Mutating a minibinder against a Nocardia HEAT repeat protein

The target was a HEAT repeat domain-containing protein from Nocardia, or possibly one domain of it.

Target sequence: MERNRIREGLNSREWEVRCTAARALGTLLPDREALSDLTALLHDEDTAVQQESAESLSRHGGRAGLAIVLTELGRRAEDSDADYIAYRLRDLQIFEQVPIPCTAREMKAELTVEARAGLDQLEDLFDVDFTA

Starting binder sequence: DDEIEEEERKLRERAEYFIRRLMERFERFLERLAEDSGDGEEFSRLIEKYTPYFLPEIGRFMFKMDERIRRRFERDR

Folding the sequences together gives this model.
Amino acid sequence: MERNRIREGLNSREWEVRCTAARALGTLLPDREALSDLTALLHDEDTAVQQESAESLSRHGGRAGLAIVLTELGRRAEDSDADYIAYRLRDLQIFEQVPIPCTAREMKAELTVEARAGLDQLEDLFDVDFTA
Amino acid sequence: DDEIEEEERKLRERAEYFIRRLMERFERFLERLAEDSGDGEEFSRLIEKYTPYFLPEIGRFMFKMDERIRRRFERDR
């Protein structure tokens, strides 16, 4: 089964296989189990896997997916590895017109304290429209 | 020494993965610009507009990867 193959990939020792699984989970969104799996992959030990999860959540997870990524960034304010996630989000906006800053501003009042902190970090790095 | 070399290799592999993914995204972007541009002068202007995002980003990431290696050495001294 396609879902069983993806789950098998999530447990792989090989980071490249887990990256492939993270991308495949994005194609299943808004599926609730896929959302949960992608949220866990933001905590993967490998920064490449974290990047692919953040891309899937931001590209295909709607407002909920973006809020999850922003929360992760806010929780990891002192962790320079989180910059891998931040730059992936910038690339999506700049090169593929995924409307991340616009979406984040539209839901700003609904963001938790941690997600708001994540948005502040992105604006610190890239300015409000990711053009810095 | 072997542990430090292994950590450096892992960090380099991730930087190479990041750069590869960025280059793939940039190539698709350039192809779209070429298809959408009305003439070569407009295409060149758009390239000039977006080039500043590309090279500094790579340099910033490579510096961050080097910083992680340096911090590893300091902890292991």

Every structure and every gain, loss or lack of change described here was estimated by computation, not measured.

The first variant changed binder arginine 14 to alanine and phenylalanine 61 to tyrosine. Arg14 had packed on target Trp15 and formed a salt bridge with Asp46, while Phe61 lay against target Tyr84 and Tyr87. The pair was predicted to be strongly deleterious. No reliable bound arrangement emerged, and either mutation could have been responsible.

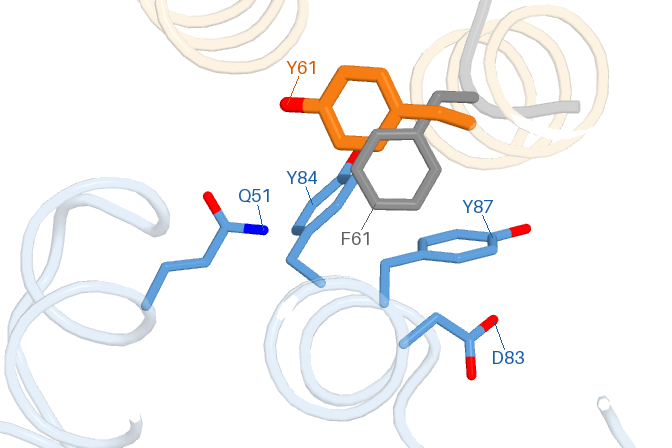
Phenylalanine 61 to tyrosine near target Gln51, Asp83, Tyr84 and Tyr87, with the old side chain gray, the new one orange and target residues blue. Dashes in these pictures mark polar contacts in a single prediction; the text follows the consensus of the predictions, so the two can differ.

The starting design, still the parent sequence, next received glutamate 57 to glutamine and lysine 64 to arginine. Glu57 had touched target Tyr87 and paired with Arg90, close to the like-charged Asp91; Lys64 had paired with target Asp83. The predicted effect was neutral. Gln57 hydrogen-bonded to Asp91 and Arg64 kept the Asp83 salt bridge, so lost attraction and relieved repulsion may have balanced.

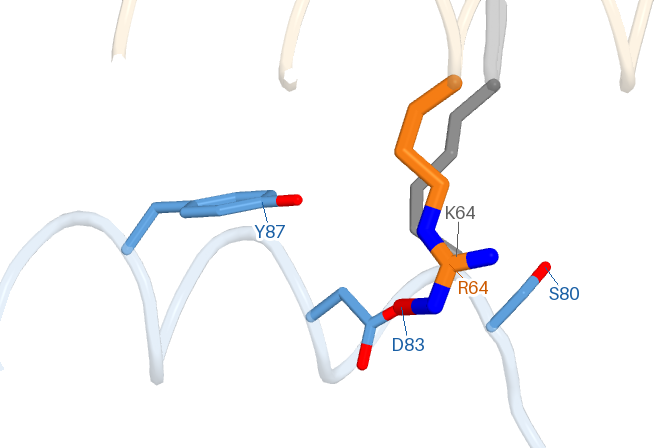
Lysine 64 to arginine, with target Ser80, Asp83 and Tyr87.

Proline 56 to aspartate replaced a binder residue with no lasting target contact. This mutation was predicted to be beneficial and entered the parent sequence. Asp56 formed a salt bridge with target Arg90, a likely source of the gain. Removing proline, which lacks a backbone amide hydrogen, may also have steadied the second helix.

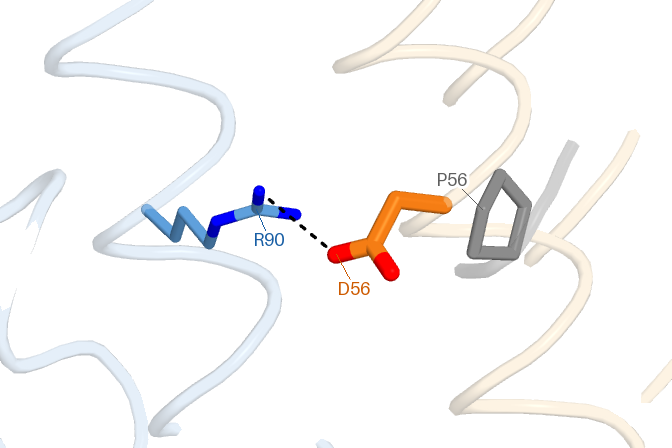
Proline 56 to aspartate, with target Arg90.

Lysine 49 to tyrosine altered another binder position without a steady target partner. The calculation disfavored it. Tyr49 found no partner either, so the contacts did not explain the decline.

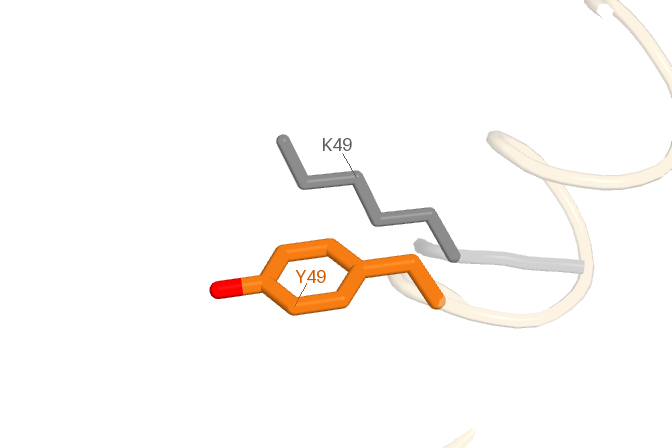
Lysine 49 to tyrosine, with no target residue near enough to draw.

Tyrosine 17 to glutamate was combined with phenylalanine 29 to valine. Tyr17 had packed on target Trp15, Ala48 and Glu52 and hydrogen-bonded to Arg23 and Glu52; Phe29 had rested on target Phe95. This variant was expected to be a much weaker binder, and its placement on the target was uncertain. Trading a well-packed ring for a negative charge near Glu52 was a plausible cause, though the valine may have contributed.

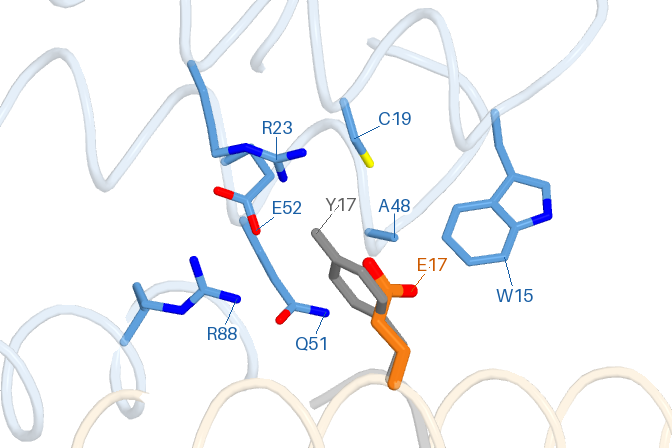
Tyrosine 17 to glutamate, overlaid on the parent pose, with target Trp15, Cys19, Arg23, Ala48, Gln51, Glu52 and Arg88.

Next came arginine 25 to phenylalanine and arginine 60 to phenylalanine. Arg25 had formed salt bridges with target Glu55 and Glu96 and packed on Asp91, Phe95 and Glu96, but lay near the positive Arg59 and Arg88. Arg60 had touched target Tyr87 and hydrogen-bonded to the Leu125 backbone. Together the mutations were predicted to boost binding greatly, and both joined the parent sequence. Phe25 packed against target Arg88, Asp91, Leu92, Phe95 and Glu96, and Phe60 against Asp83, Tyr84 and Tyr87. Covering nonpolar surface and easing repulsion probably outweighed the lost polar bonds, although neither mutation could be credited alone.

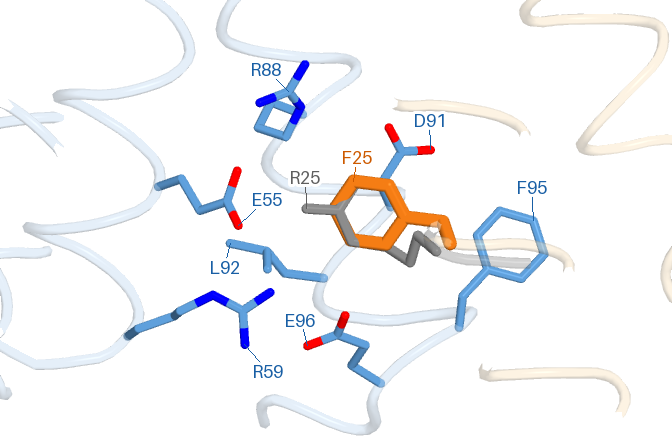
Arginine 25 to phenylalanine, with target Glu55, Arg59, Arg88, Asp91, Leu92, Phe95 and Glu96.

On this new parent, aspartate 36 to glutamate accompanied lysine 49 to tyrosine. Neither original residue had a steady target contact. Predicted binding was essentially unchanged. Both replacements also stayed clear of the target, and the contacts did not reveal why Tyr49 was tolerated this time.

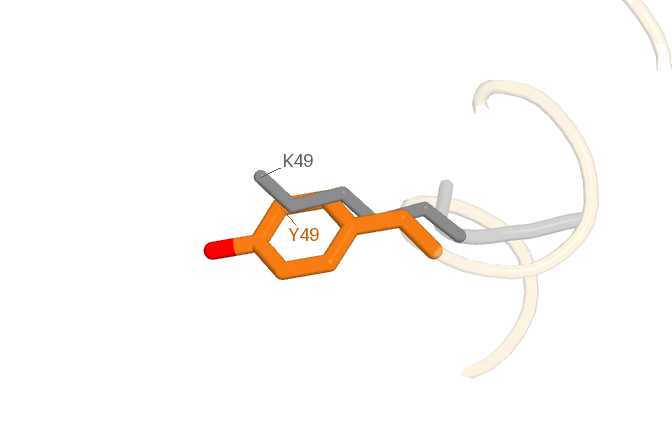
Lysine 49 to tyrosine, without any target residue in drawing range.

Another variant carried phenylalanine 29 to leucine and phenylalanine 60 to methionine. The first ring had touched target Phe95, the second Asp83, Tyr84 and Tyr87. The calculation neither favored nor disfavored the pair. Leu29 still reached Phe95 and Met60 both tyrosines, suggesting that hydrophobic bulk mattered more than aromaticity at these positions.

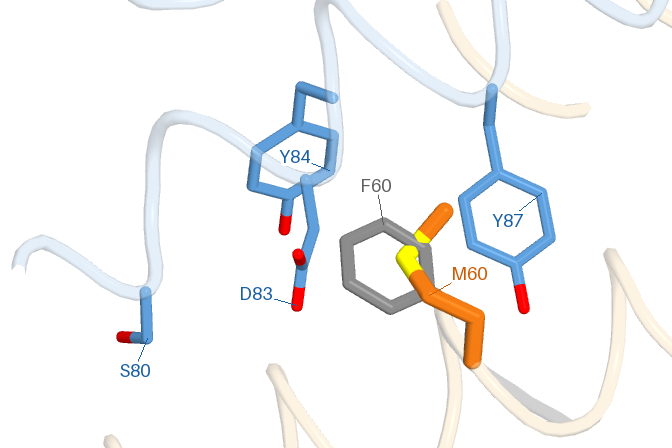
Phenylalanine 60 to methionine, with target Ser80, Asp83, Tyr84 and Tyr87.

Phenylalanine 61 to arginine replaced a ring that now only grazed target Tyr84. The mutation was predicted to diminish binding sharply. Arg61 did pack on Tyr84, but binder Tyr17 lost its hydrogen bond to target Arg88. A charge may have been poorly accommodated here, or the ring may have supported the binder's own fold.

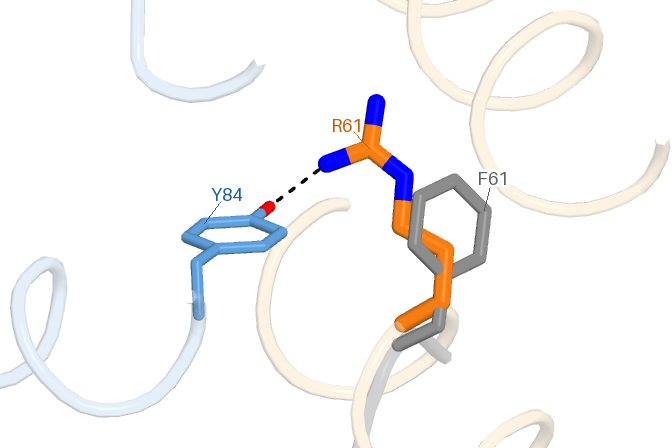
Phenylalanine 61 to arginine, with target Tyr84.

Phenylalanine 29 to alanine was tested with glutamate 57 to glycine. Phe29 had packed on target Phe95, and Glu57 on Tyr87, near Asp91. The result was expected to be a weaker binder. Ala29 still touched Phe95, while Gly57 scarcely reached Tyr87 and Arg90. Smaller side chains probably buried less surface, and glycine may have loosened the helix.

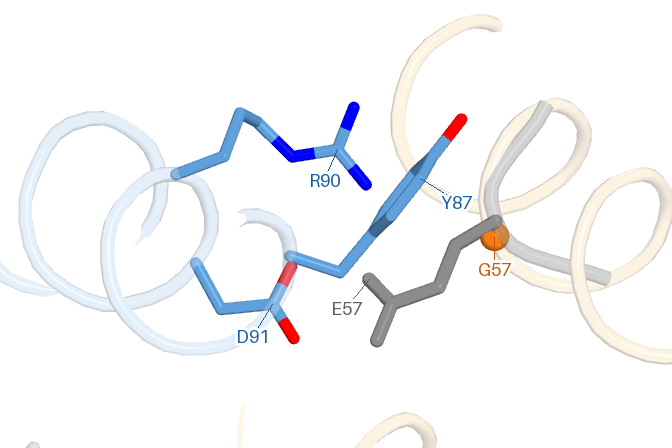
Glutamate 57 to glycine, with target Tyr87, Arg90 and Asp91.

Phenylalanine 26 to tyrosine added a hydroxyl to a binder ring with no persistent target contact in the parent. It was predicted to be neutral. Tyr26 reached target Phe95, but binder Glu13 lost its hold on target Trp15, perhaps offsetting any gain.

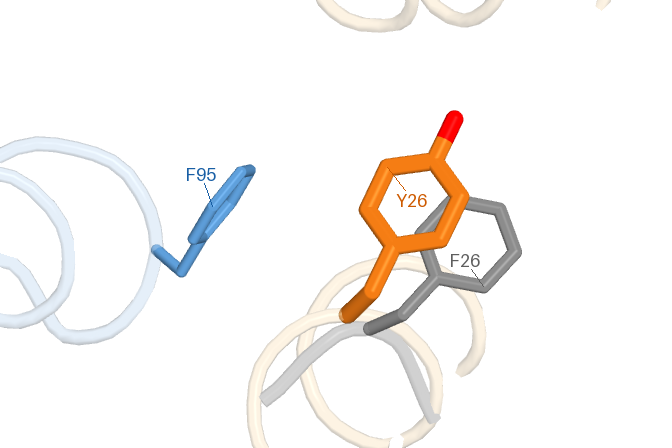
Phenylalanine 26 to tyrosine, with target Phe95.

Arginine 9 to leucine was then paired with phenylalanine 61 to arginine. Arg9 had no regular target partner, and Phe61 only brushed target Tyr84. This variant was predicted to be deleterious. Neither new residue made a steady target contact. Given its effect alone, Arg61 was the likelier cause.

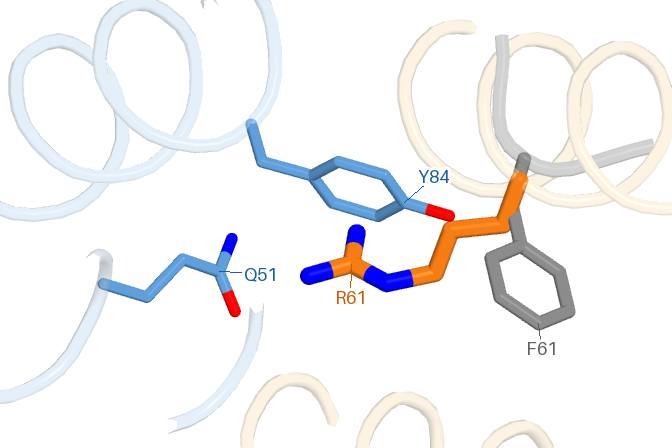
Phenylalanine 61 to arginine, with target Gln51 and Tyr84.

Phenylalanine 18 to leucine changed a first-helix residue that had no consistent target contact. The variant was expected to bind about as well as its parent. Leu18 packed on target Ala48, Gln51 and Tyr84, while binder Glu13 and Tyr17 lost hydrogen bonds to target Trp15 and Arg88, respectively. The interface seemed to have rearranged without net benefit.

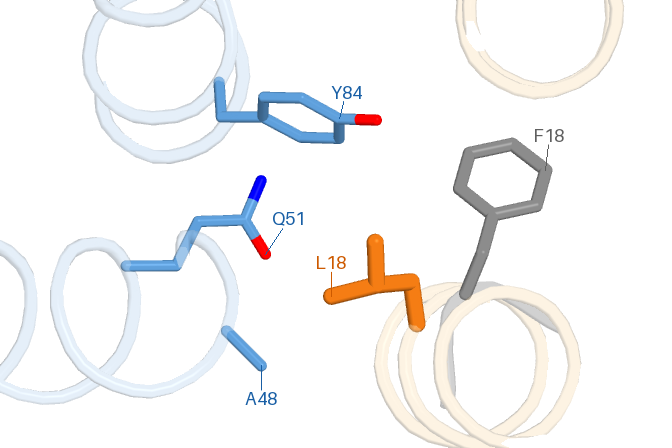
Phenylalanine 18 to leucine, with target Ala48, Gln51 and Tyr84.

Arginine 28 to asparagine came with aspartate 56 to valine. Arg28 had paired with target Glu96, near Arg59; Asp56 had paired with target Arg90 and both packed on and hydrogen-bonded to Tyr87. The calculation strongly disfavored this combination. Asn28 touched and hydrogen-bonded to Glu96, and Val56 kept only the Tyr87 packing. Losing the salt bridges probably mattered, consistent with the earlier gain from Asp56.

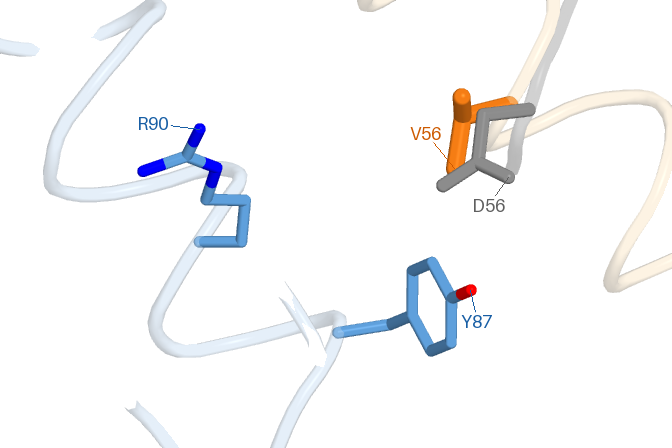
Aspartate 56 to valine, with target Tyr87 and Arg90.

Glutamate 13 to valine was combined with glutamate 57 to lysine. Glu13 had packed on and hydrogen-bonded to target Trp15, and Glu57 had touched target Tyr87 beside Asp91. These mutations were predicted to diminish binding. Lys57 gained a salt bridge to Asp91, whereas Val13 kept only the Trp15 packing. The missing hydrogen bond, or a positive charge near target Arg90, may have outweighed the new pairing.

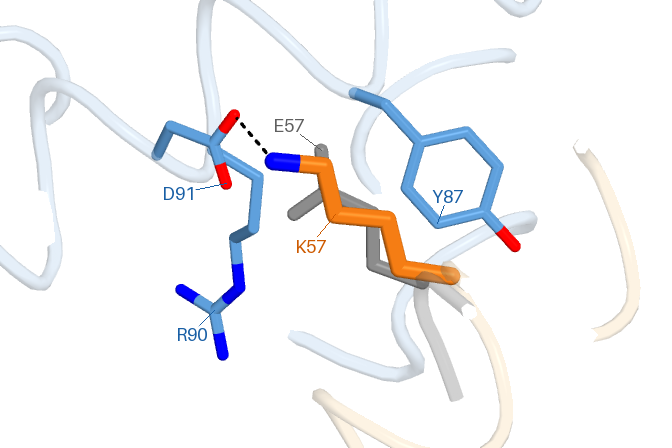
Glutamate 57 to lysine, with target Tyr87, Arg90 and Asp91.

Phenylalanine 61 to methionine revisited the ring lying lightly against target Tyr84. Its predicted effect was neutral. Met61 packed on Tyr84, as arginine once had, which suggested that nonpolar character counted for more here than that contact did.

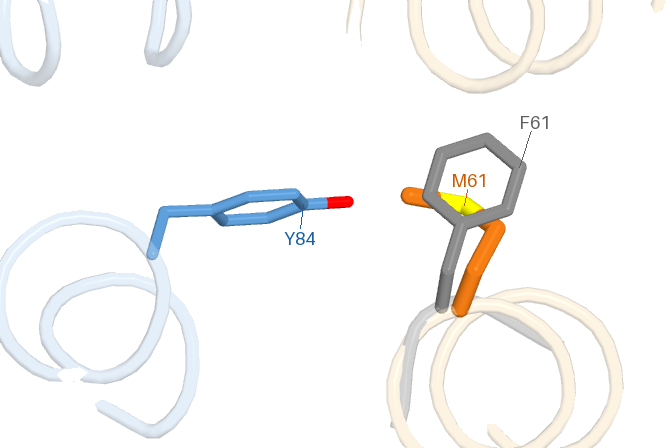
Phenylalanine 61 to methionine, with target Tyr84.

Phenylalanine 25 to asparagine was tested with arginine 28 to glutamate. Phe25 had nestled among target Arg88, Asp91, Leu92, Phe95 and Glu96, and Arg28 had paired with Glu96. A much weaker binder was expected from this variant. Asn25 made only faint contacts, and Glu28 brought a negative charge next to Glu96. Binder Arg32 took over the salt bridge but apparently could not offset the lost packing and added repulsion.

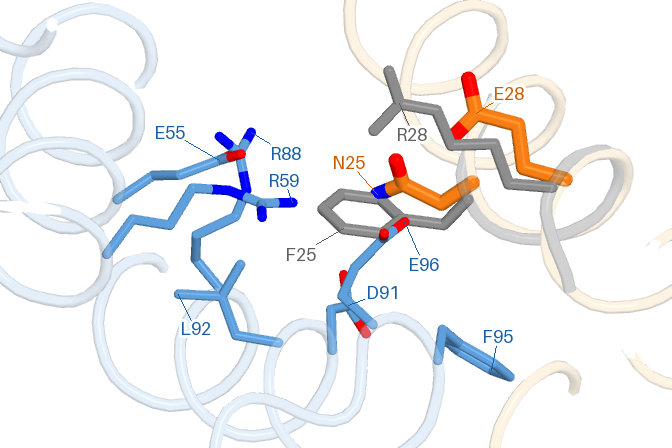
Phenylalanine 25 to asparagine and arginine 28 to glutamate, with target Glu55, Arg59, Arg88, Asp91, Leu92, Phe95 and Glu96.

The best design carried proline 56 to aspartate, arginine 25 to phenylalanine and arginine 60 to phenylalanine. It was expected to be a much stronger binder than the starting design, and its interface was modelled with confidence.

Final binder sequence: DDEIEEEERKLRERAEYFIRRLMEFFERFLERLAEDSGDGEEFSRLIEKYTPYFLDEIGFFMFKMDERIRRRFERDR

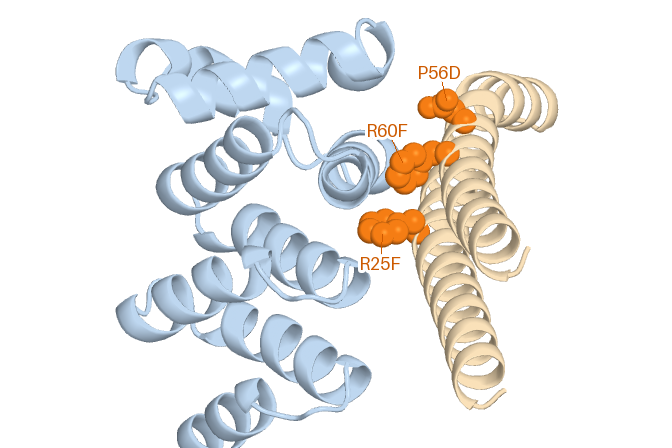
The final complex, with the target pale blue, the binder pale orange and the side chains that differ from the start shown as orange spheres.

Overall, the predictions favored large hydrophobic side chains at binder position 25, against target Leu92 and Phe95, and position 60, against target Tyr84 and Tyr87. Phenylalanine or leucine suited binder position 29, and phenylalanine or methionine suited 60 and 61. They also favored aspartate at binder position 56, opposite target Arg90. Keeping binder Arg28 opposite target Glu96, and binder Arg14 and Tyr17 around target Trp15, looked prudent, although these were only changed alongside other residues. The calculations disfavored arginine at binder position 61, as well as combinations that shrank 25 or 29, removed the charge pairs at 28 and 56, or put glycine or lysine at 57. Extra contacts from binder positions 18 and 26 brought no predicted gain.